The starting design is a nanobody with no settled place on its target: the modelling cannot position it with any confidence. That target is a region of a bacterial protein containing a DNA polymerase beta domain.

The target sequence is: MKTFNEIKKRLSEQKPILLKKYKVNRLGIFGSYVRGDQHQSSDLDVLIDYEDAPSLITLIELEYYLSEIVGVKVDLVTNKGIKPQLKDSIIKEVVYV

The nanobody starts as: QVQLQESGGGLVQAGGSLRLSCAASGRTSSLTLVGWFRQAPGTEREFVAAINWSDGGTYYADSVKGRFTISIDKAKNTVYLQMNSLKPEDTAVYYCAARVDSDIKISFRYWGQGTQVTVSS

This is the structural model for those sequences.
Amino acid sequence: MKTFNEIKKRLSEQKPILLKKYKVNRLGIFGSYVRGDQHQSSDLDVLIDYEDAPSLITLIELEYYLSEIVGVKVDLVTNKGIKPQLKDSIIKEVVYV
Amino acid sequence: QVQLQESGGGLVQAGGSLRLSCAASGRTSSLTLVGWFRQAPGTEREFVAAINWSDGGTYYADSVKGRFTISIDKAKNTVYLQMNSLKPEDTAVYYCAARVDSDIKISFRYWGQGTQVTVSS
Repeated sequence: MKTFNEIKKRLSEQKPILLKKYKVNRLGIFGSYVRGDQHQSSDLDVLIDYEDAPSLITLIELEYYLSEIVGVKVDLVTNKGIKPQLKDSIIKEVVYV
Repeated sequence: QVQLQESGGGLVQAGGSLRLSCAASGRTSSLTLVGWFRQAPGTEREFVAAINWSDGGTYYADSVKGRFTISIDKAKNTVYLQMNSLKPEDTAVYYCAARVDSDIKISFRYWGQGTQVTVSS
């Protein structure tokens, strides 16, 4: 199982591609991997920001791409997609890459 | 809770057509997006098409544009995938998948059991 620091490093290395190809201007990790309570089947929760909304297909492709790079299933969440009642808790724990 | 049941798979000759159905039951008023994915042996599950439950907006993978059409019949809570000009490369298990209004993730929460489509050359 990859460590949080290893995952963070791999994601950080992708930032130029995320900006250029996927139009993602910020990427963060939250959830069990940040809290340290992940298990072997845990998904990696990833938060993204963008300037212009990507298409649904682009977001699905990005989720698969990130999953391949980090070696675990990535659950992609957009900042604009966070429900207001969850926003404070997610923003408090997110670690930007 | 939402349950999805696919039907309409089968064996078809290359160049032929097939129509898949995905019947949704349960809390269908919460559906936001319903779509189709496919997976051939030894490959990752691949997005095929999706339709927005409320406004009917459609999305297609490049590999199926112009050949496949997704549609919805809200009265029957059913999503259809019309597959025309089928190729051997379209051979896969086709899964219906859905997102609901409580989902914040891009990924789909509910999945059907899958229906086999086999395209013979």

Every structure and every effect on binding described here is computed, and none is measured. Residues are numbered sequentially along each chain, without an antibody numbering scheme. We compare each variant with the baseline, meaning the best design so far.

We begin with K105N, in the nanobody's CDR3, which is predicted to be deleterious. A long, positively charged side chain gives way to a short, neutral amide. Neither version has a reliable pose, so no contact explains the loss, and the baseline stays.

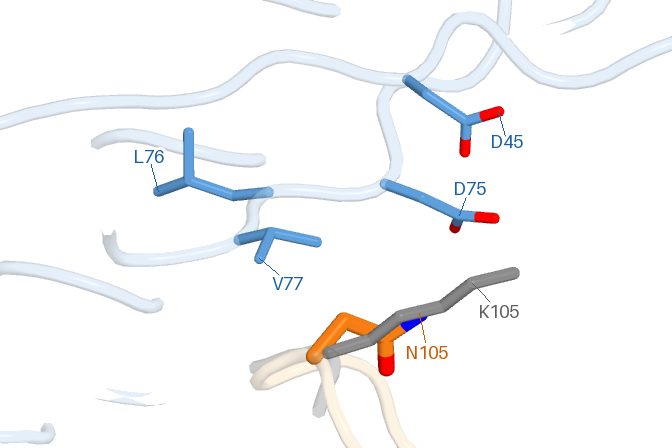
K105N near target Asp45, Asp75, Leu76 and Val77, with the old side chain gray, the new one orange and target residues blue. Here and below, any dashes link polar atoms that lie close in one sampled model; the discussion ignores those that don't recur across predictions.

Next come A50L and Y59W together in CDR2, and predicted binding is reduced. Both add hydrophobic bulk, yet the nanobody still finds no definite position. We cannot say which mutation is responsible, and neither is kept.

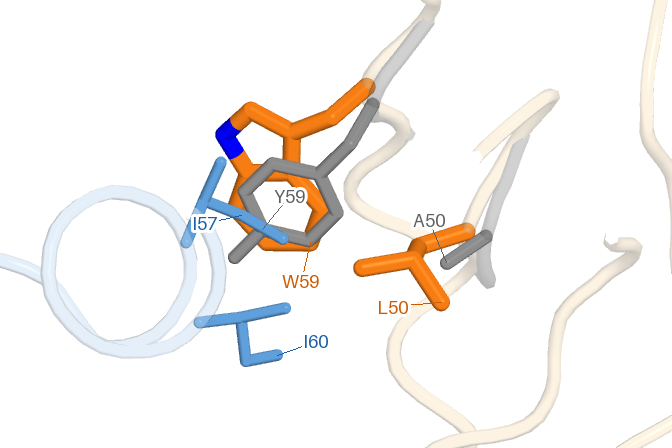
A50L and Y59W near target Ile57 and Ile60, with the old binder laid onto the new pose.

Back in CDR3, K105D is predicted to be damaging. Reversing the charge leaves the placement as uncertain as before. Two short, polar replacements have now fared worse than lysine, which stays in the baseline.

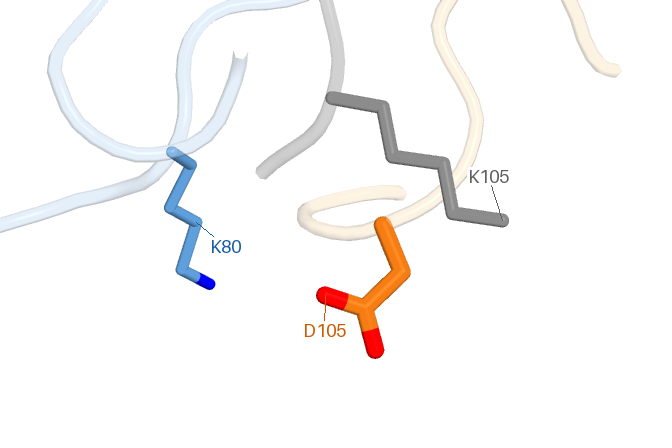
K105D near target Lys80, with the old binder laid onto the new pose.

At the same position, K105Y gives a predicted gain. The nanobody now takes a definite pose, in which its Tyr105 hydrogen-bonds to target Asp45 and rests against Asp45, Asp75 and Val77, all in strands. Tyrosine plausibly suits this mixed surface because it offers both a broad ring for packing and a hydroxyl for a carboxylate to bond with. This variant becomes the baseline.

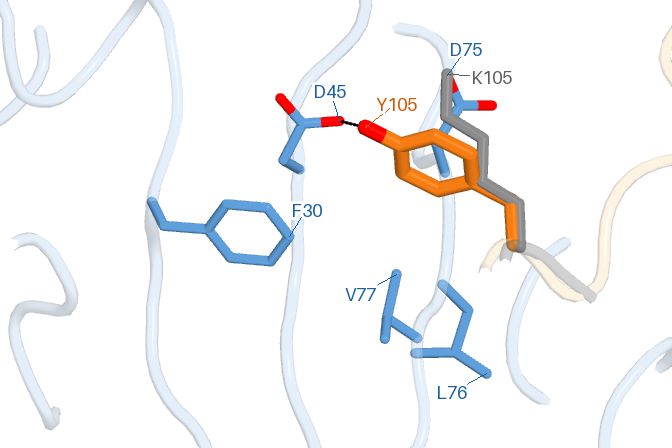
K105Y with target Phe30, Asp45, Asp75, Leu76 and Val77.

In CDR1, L33N is predicted to be beneficial. The binder's Leu33 lay against Leu56 on a target helix, whereas the smaller, polar asparagine only grazes it. Loosening a hydrophobic contact is not an obvious way to gain, and the contacts do not explain the result. Asn33 is carried forward.

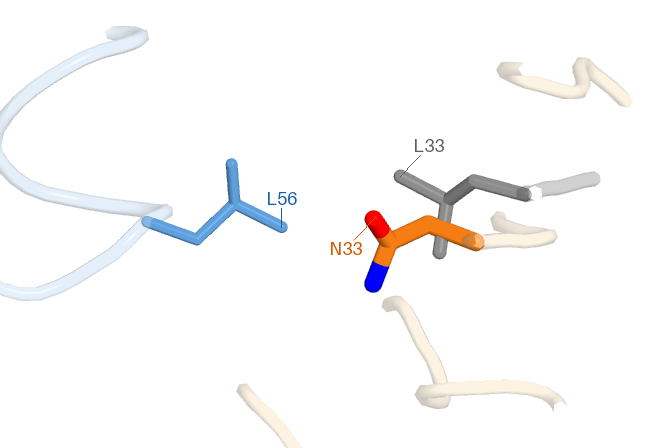
L33N beside target Leu56.

With I106V in CDR3, predicted binding is unchanged. Binder Ile106 nestles against target Leu59, Ile60 and Leu76, and forms a backbone-to-backbone hydrogen bond with Leu76. Valine, one carbon smaller but likewise branched at the beta carbon, keeps all of these contacts. With nothing gained, the baseline retains isoleucine.

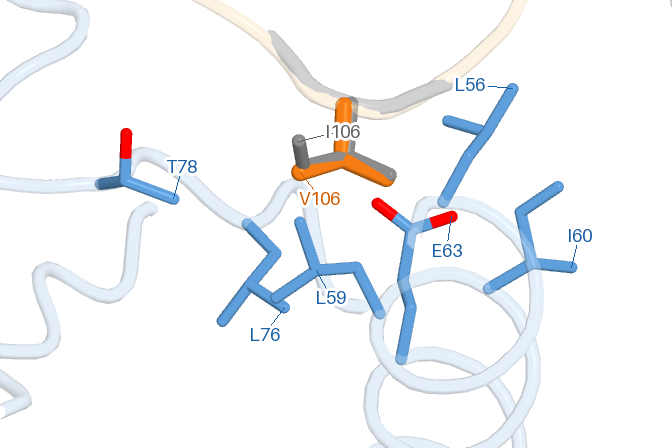
I106V among target Leu56, Leu59, Ile60, Glu63, Leu76 and Thr78.

The mutation I106Y brings a large predicted loss. Where isoleucine had hydrophobic packing and a backbone bond, tyrosine leaves the nanobody without a dependable pose. The likely reason is that the ring is too big for the space between the target's helix and strand. Ile106 stays.

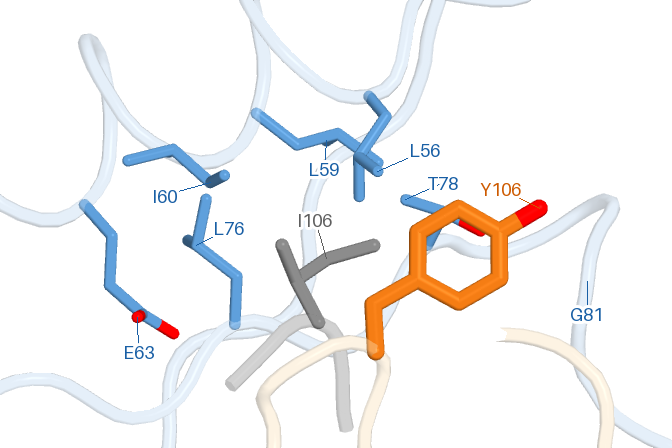
I106Y among target Leu56, Leu59, Ile60, Glu63, Leu76, Thr78 and Gly81.

The CDR3 pair D101R and D103S is predicted to be strongly advantageous. Locally, little changes: Arg101 keeps the backbone hydrogen bond that Asp101 made to target Lys83, and Ser103 gives up the faint contact Asp103 had with that lysine. Elsewhere the interface shifts. Binder Arg99 now leans on target Leu56, and binder Arg109 forms a salt bridge with target Asp75. Meanwhile, binder Ile106 leaves target Ile60, and binder Ser107 loses its hydrogen bond to target Glu63.

Removing two negative charges and adding a positive one may help the loop settle near the target's acidic residues, although we cannot divide the credit between the mutations. Both enter the baseline.

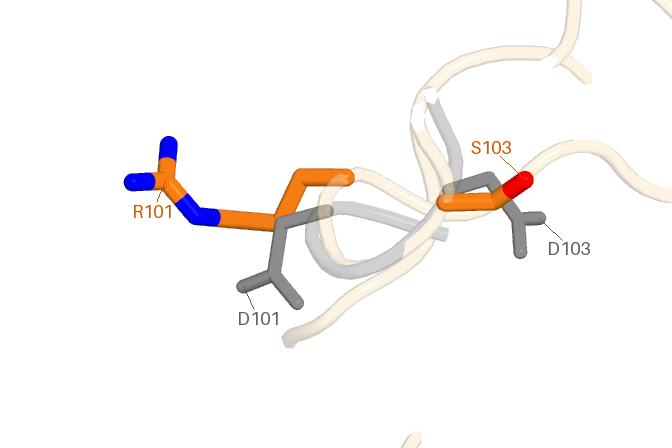
D101R and D103S, with no target residue close enough to be drawn.

On this new baseline, I106V is predicted to be neutral. Isoleucine now touches target Leu59, Leu76 and Thr78. Valine loses Thr78 but holds both leucines and the backbone bond, which suggests that the threonine contact is dispensable. We keep isoleucine.

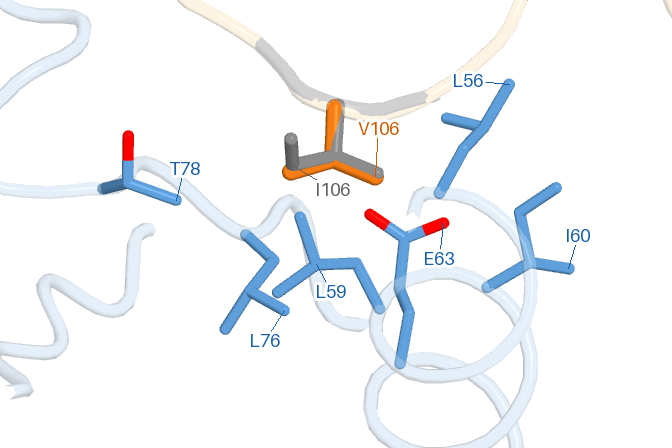
I106V on the new baseline, with target Leu56, Leu59, Ile60, Glu63, Leu76 and Thr78.

Combining R99K and I104L in CDR3 sharply reduces predicted binding. In the baseline, Arg99 lies against target Leu56, and Ile104 against target Val77, Lys83 and Leu86. After the swaps, the nanobody can no longer be placed reliably. Both look conservative, but lysine lacks arginine's flat guanidinium group, and leucine branches farther from the backbone than isoleucine. Either difference could matter, and neither mutation is kept.

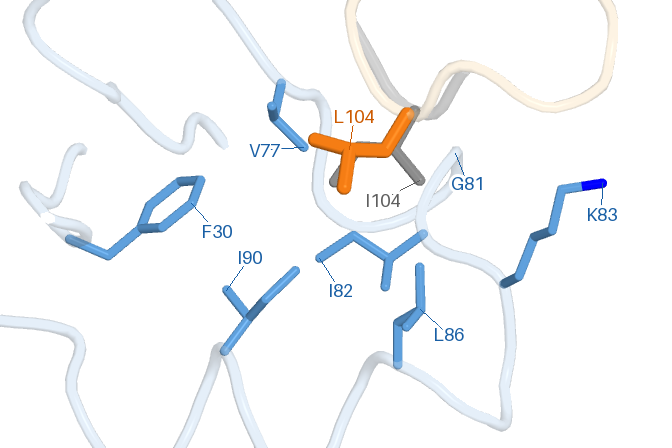
I104L among target Phe30, Val77, Gly81, Ile82, Lys83, Leu86 and Ile90.

Together, T32K in CDR1 and S102D in CDR3 are predicted to be tolerated. Binder position 32 makes no lasting contact as either residue, and position 102 only brushes target Lys83, even with a complementary charge. Both seem to lie at the margin of the interface, and the baseline stands.

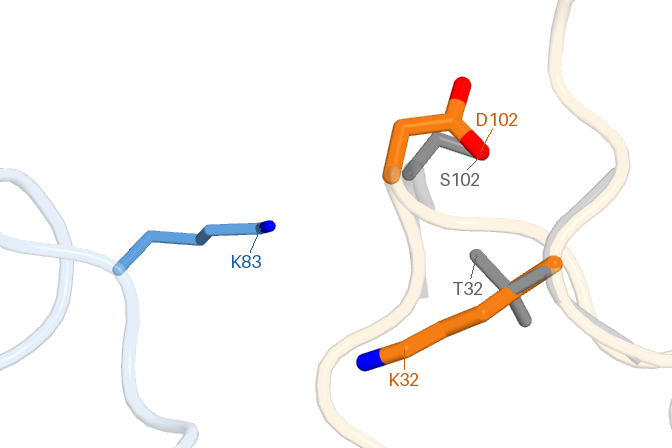
T32K and S102D, with target Lys83.

On its own, I104K is predicted to be highly deleterious. The lysine still touches target Val77, but trades Lys83 and Leu86 for Phe30 and Ile90, and binder Arg101 loses its backbone bond to Lys83. The lysine thus has contacts, but it brings a charge among hydrophobic side chains, which is probably costly. Ile104 remains.

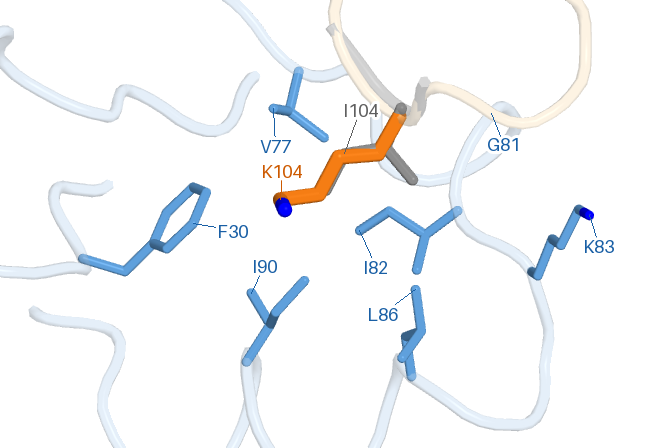
I104K among target Phe30, Val77, Gly81, Ile82, Lys83, Leu86 and Ile90.

For I106T, the result is a predicted loss. Like valine, threonine drops target Thr78 while keeping Leu59, Leu76 and the backbone bond, and here binder Phe108 also gains a contact with target Leu56. Threonine has nearly the shape of valine, which was neutral, so the likely culprit is a hydroxyl replacing a methyl beside two leucines. The baseline does not change.

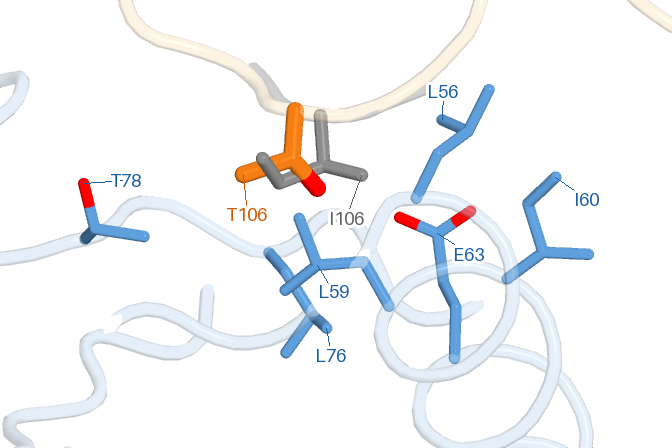
I106T among target Leu56, Leu59, Ile60, Glu63, Leu76 and Thr78.

When S102D is paired with I106V, predicted binding is unchanged. Binder position 102 goes from a glancing contact with target Lys83 to a backbone hydrogen bond, while Val106 again loses only Thr78. Each mutation has already appeared in a neutral variant, and the extra bond brings no evident benefit. Neither is adopted.

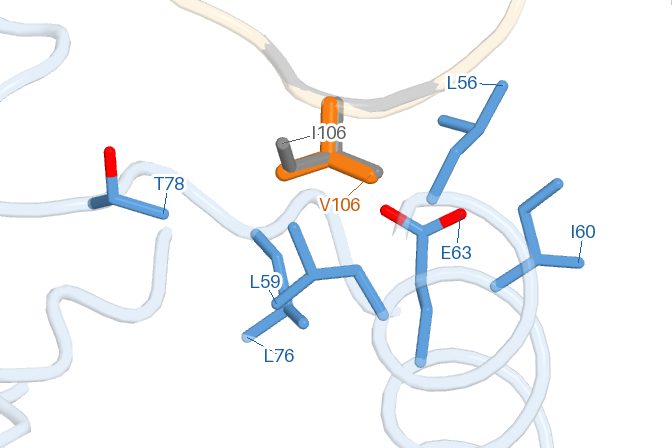
I106V, from the paired variant, with target Leu56, Leu59, Ile60, Glu63, Leu76 and Thr78.

In CDR2, Y59G is predicted to be neutral. The binder's Tyr59 rests on target Leu56, whereas glycine makes only a marginal contact with target Ile57. Since a whole aromatic side chain can go without apparent cost, this contact probably contributes little. The baseline keeps the tyrosine.

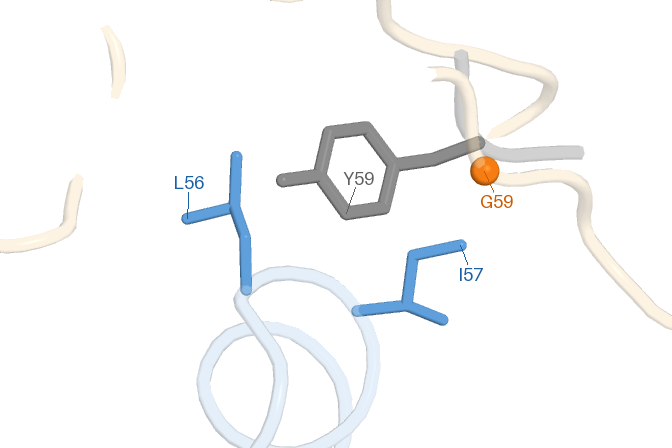
Y59G near target Leu56 and Ile57.

The neighboring mutations I104L and Y105N are predicted to be severely damaging. The baseline has Ile104 against target Val77, Lys83 and Leu86, and Tyr105 bonded to target Asp45, but the variant has no trustworthy pose. Losing the ring that first established the pose is a plausible cause. However, I104L has now appeared in two heavy losses and never alone, so its share is unknown. Both are discarded.

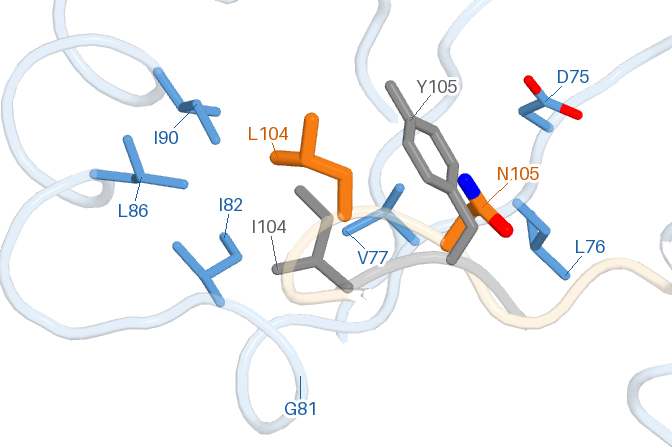
I104L and Y105N with target Asp75, Leu76, Val77, Gly81, Ile82, Leu86 and Ile90.

With I106L and F108M in CDR3, we see a large predicted loss. Binder Ile106 had its packing and backbone bond, while Phe108 only skimmed target Ile60; now the placement becomes uncertain altogether. Leucine lacks the beta branching that favors an extended backbone, which might weaken the pairing with target Leu76. Phe108 could also be supporting the loop itself, so the cause stays open. Neither mutation is kept.

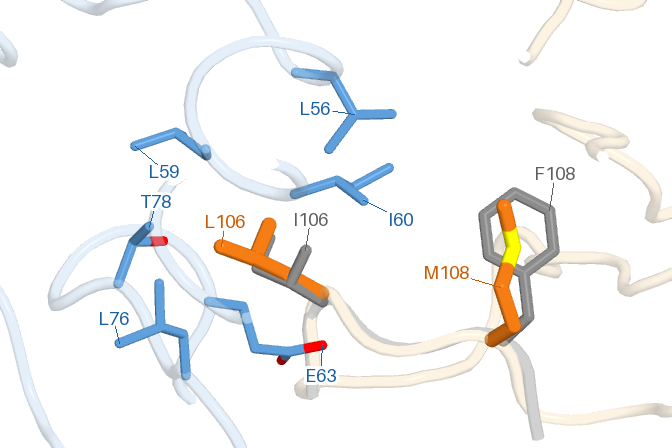
I106L and F108M with target Leu56, Leu59, Ile60, Glu63, Leu76 and Thr78.

The best design overall therefore carries L33N, D101R, D103S and K105Y. Its predicted binding is greatly improved over the start, and its modelled interface is moderately confident.

Its sequence is: QVQLQESGGGLVQAGGSLRLSCAASGRTSSLTNVGWFRQAPGTEREFVAAINWSDGGTYYADSVKGRFTISIDKAKNTVYLQMNSLKPEDTAVYYCAARVRSSIYISFRYWGQGTQVTVSS

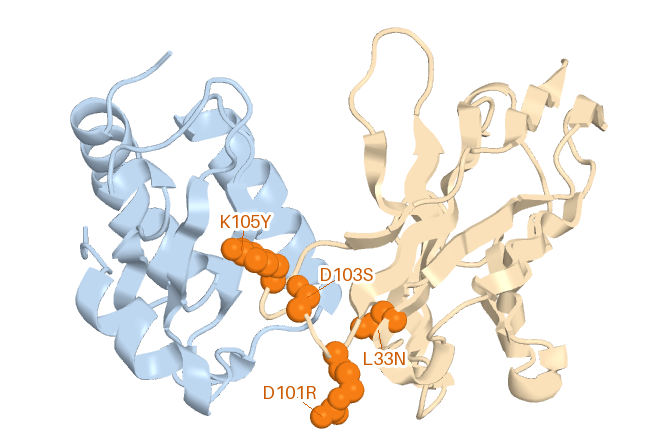
The whole final complex, with the target pale blue, the binder pale orange and the side chains that differ from the start as orange spheres.

So what does this target want? The predictions favor a CDR3 that runs along the target strand at Leu76, with binder positions 104 to 106 at the heart of the interface. At 104 they favor isoleucine, against target Val77, Lys83 and Leu86. At 105 they favor tyrosine, lying over Asp75 and Val77 and bonding to Asp45. At 106 they favor a hydrophobic, beta-branched residue, isoleucine or valine, beside target Leu59 and Leu76.

Around that core, the favored loop has Arg101 and Ser103 in place of two aspartates, and its Ser107 and Arg109 engage target Asp75. The target's helix is covered by binder Asn33, Tyr59 and Arg99 at Leu56, and by framework Phe47 at Ile57 and Ile60. Asparagine is preferred to leucine at 33, while positions 32, 59 and 102 appear more forgiving.

The predictions argue against lysine at 104, short polar residues at 105, and a bulky ring or a hydroxyl at 106. They also suggest caution with leucine at 104 or 106, which appears only in double mutants, each with a large predicted loss.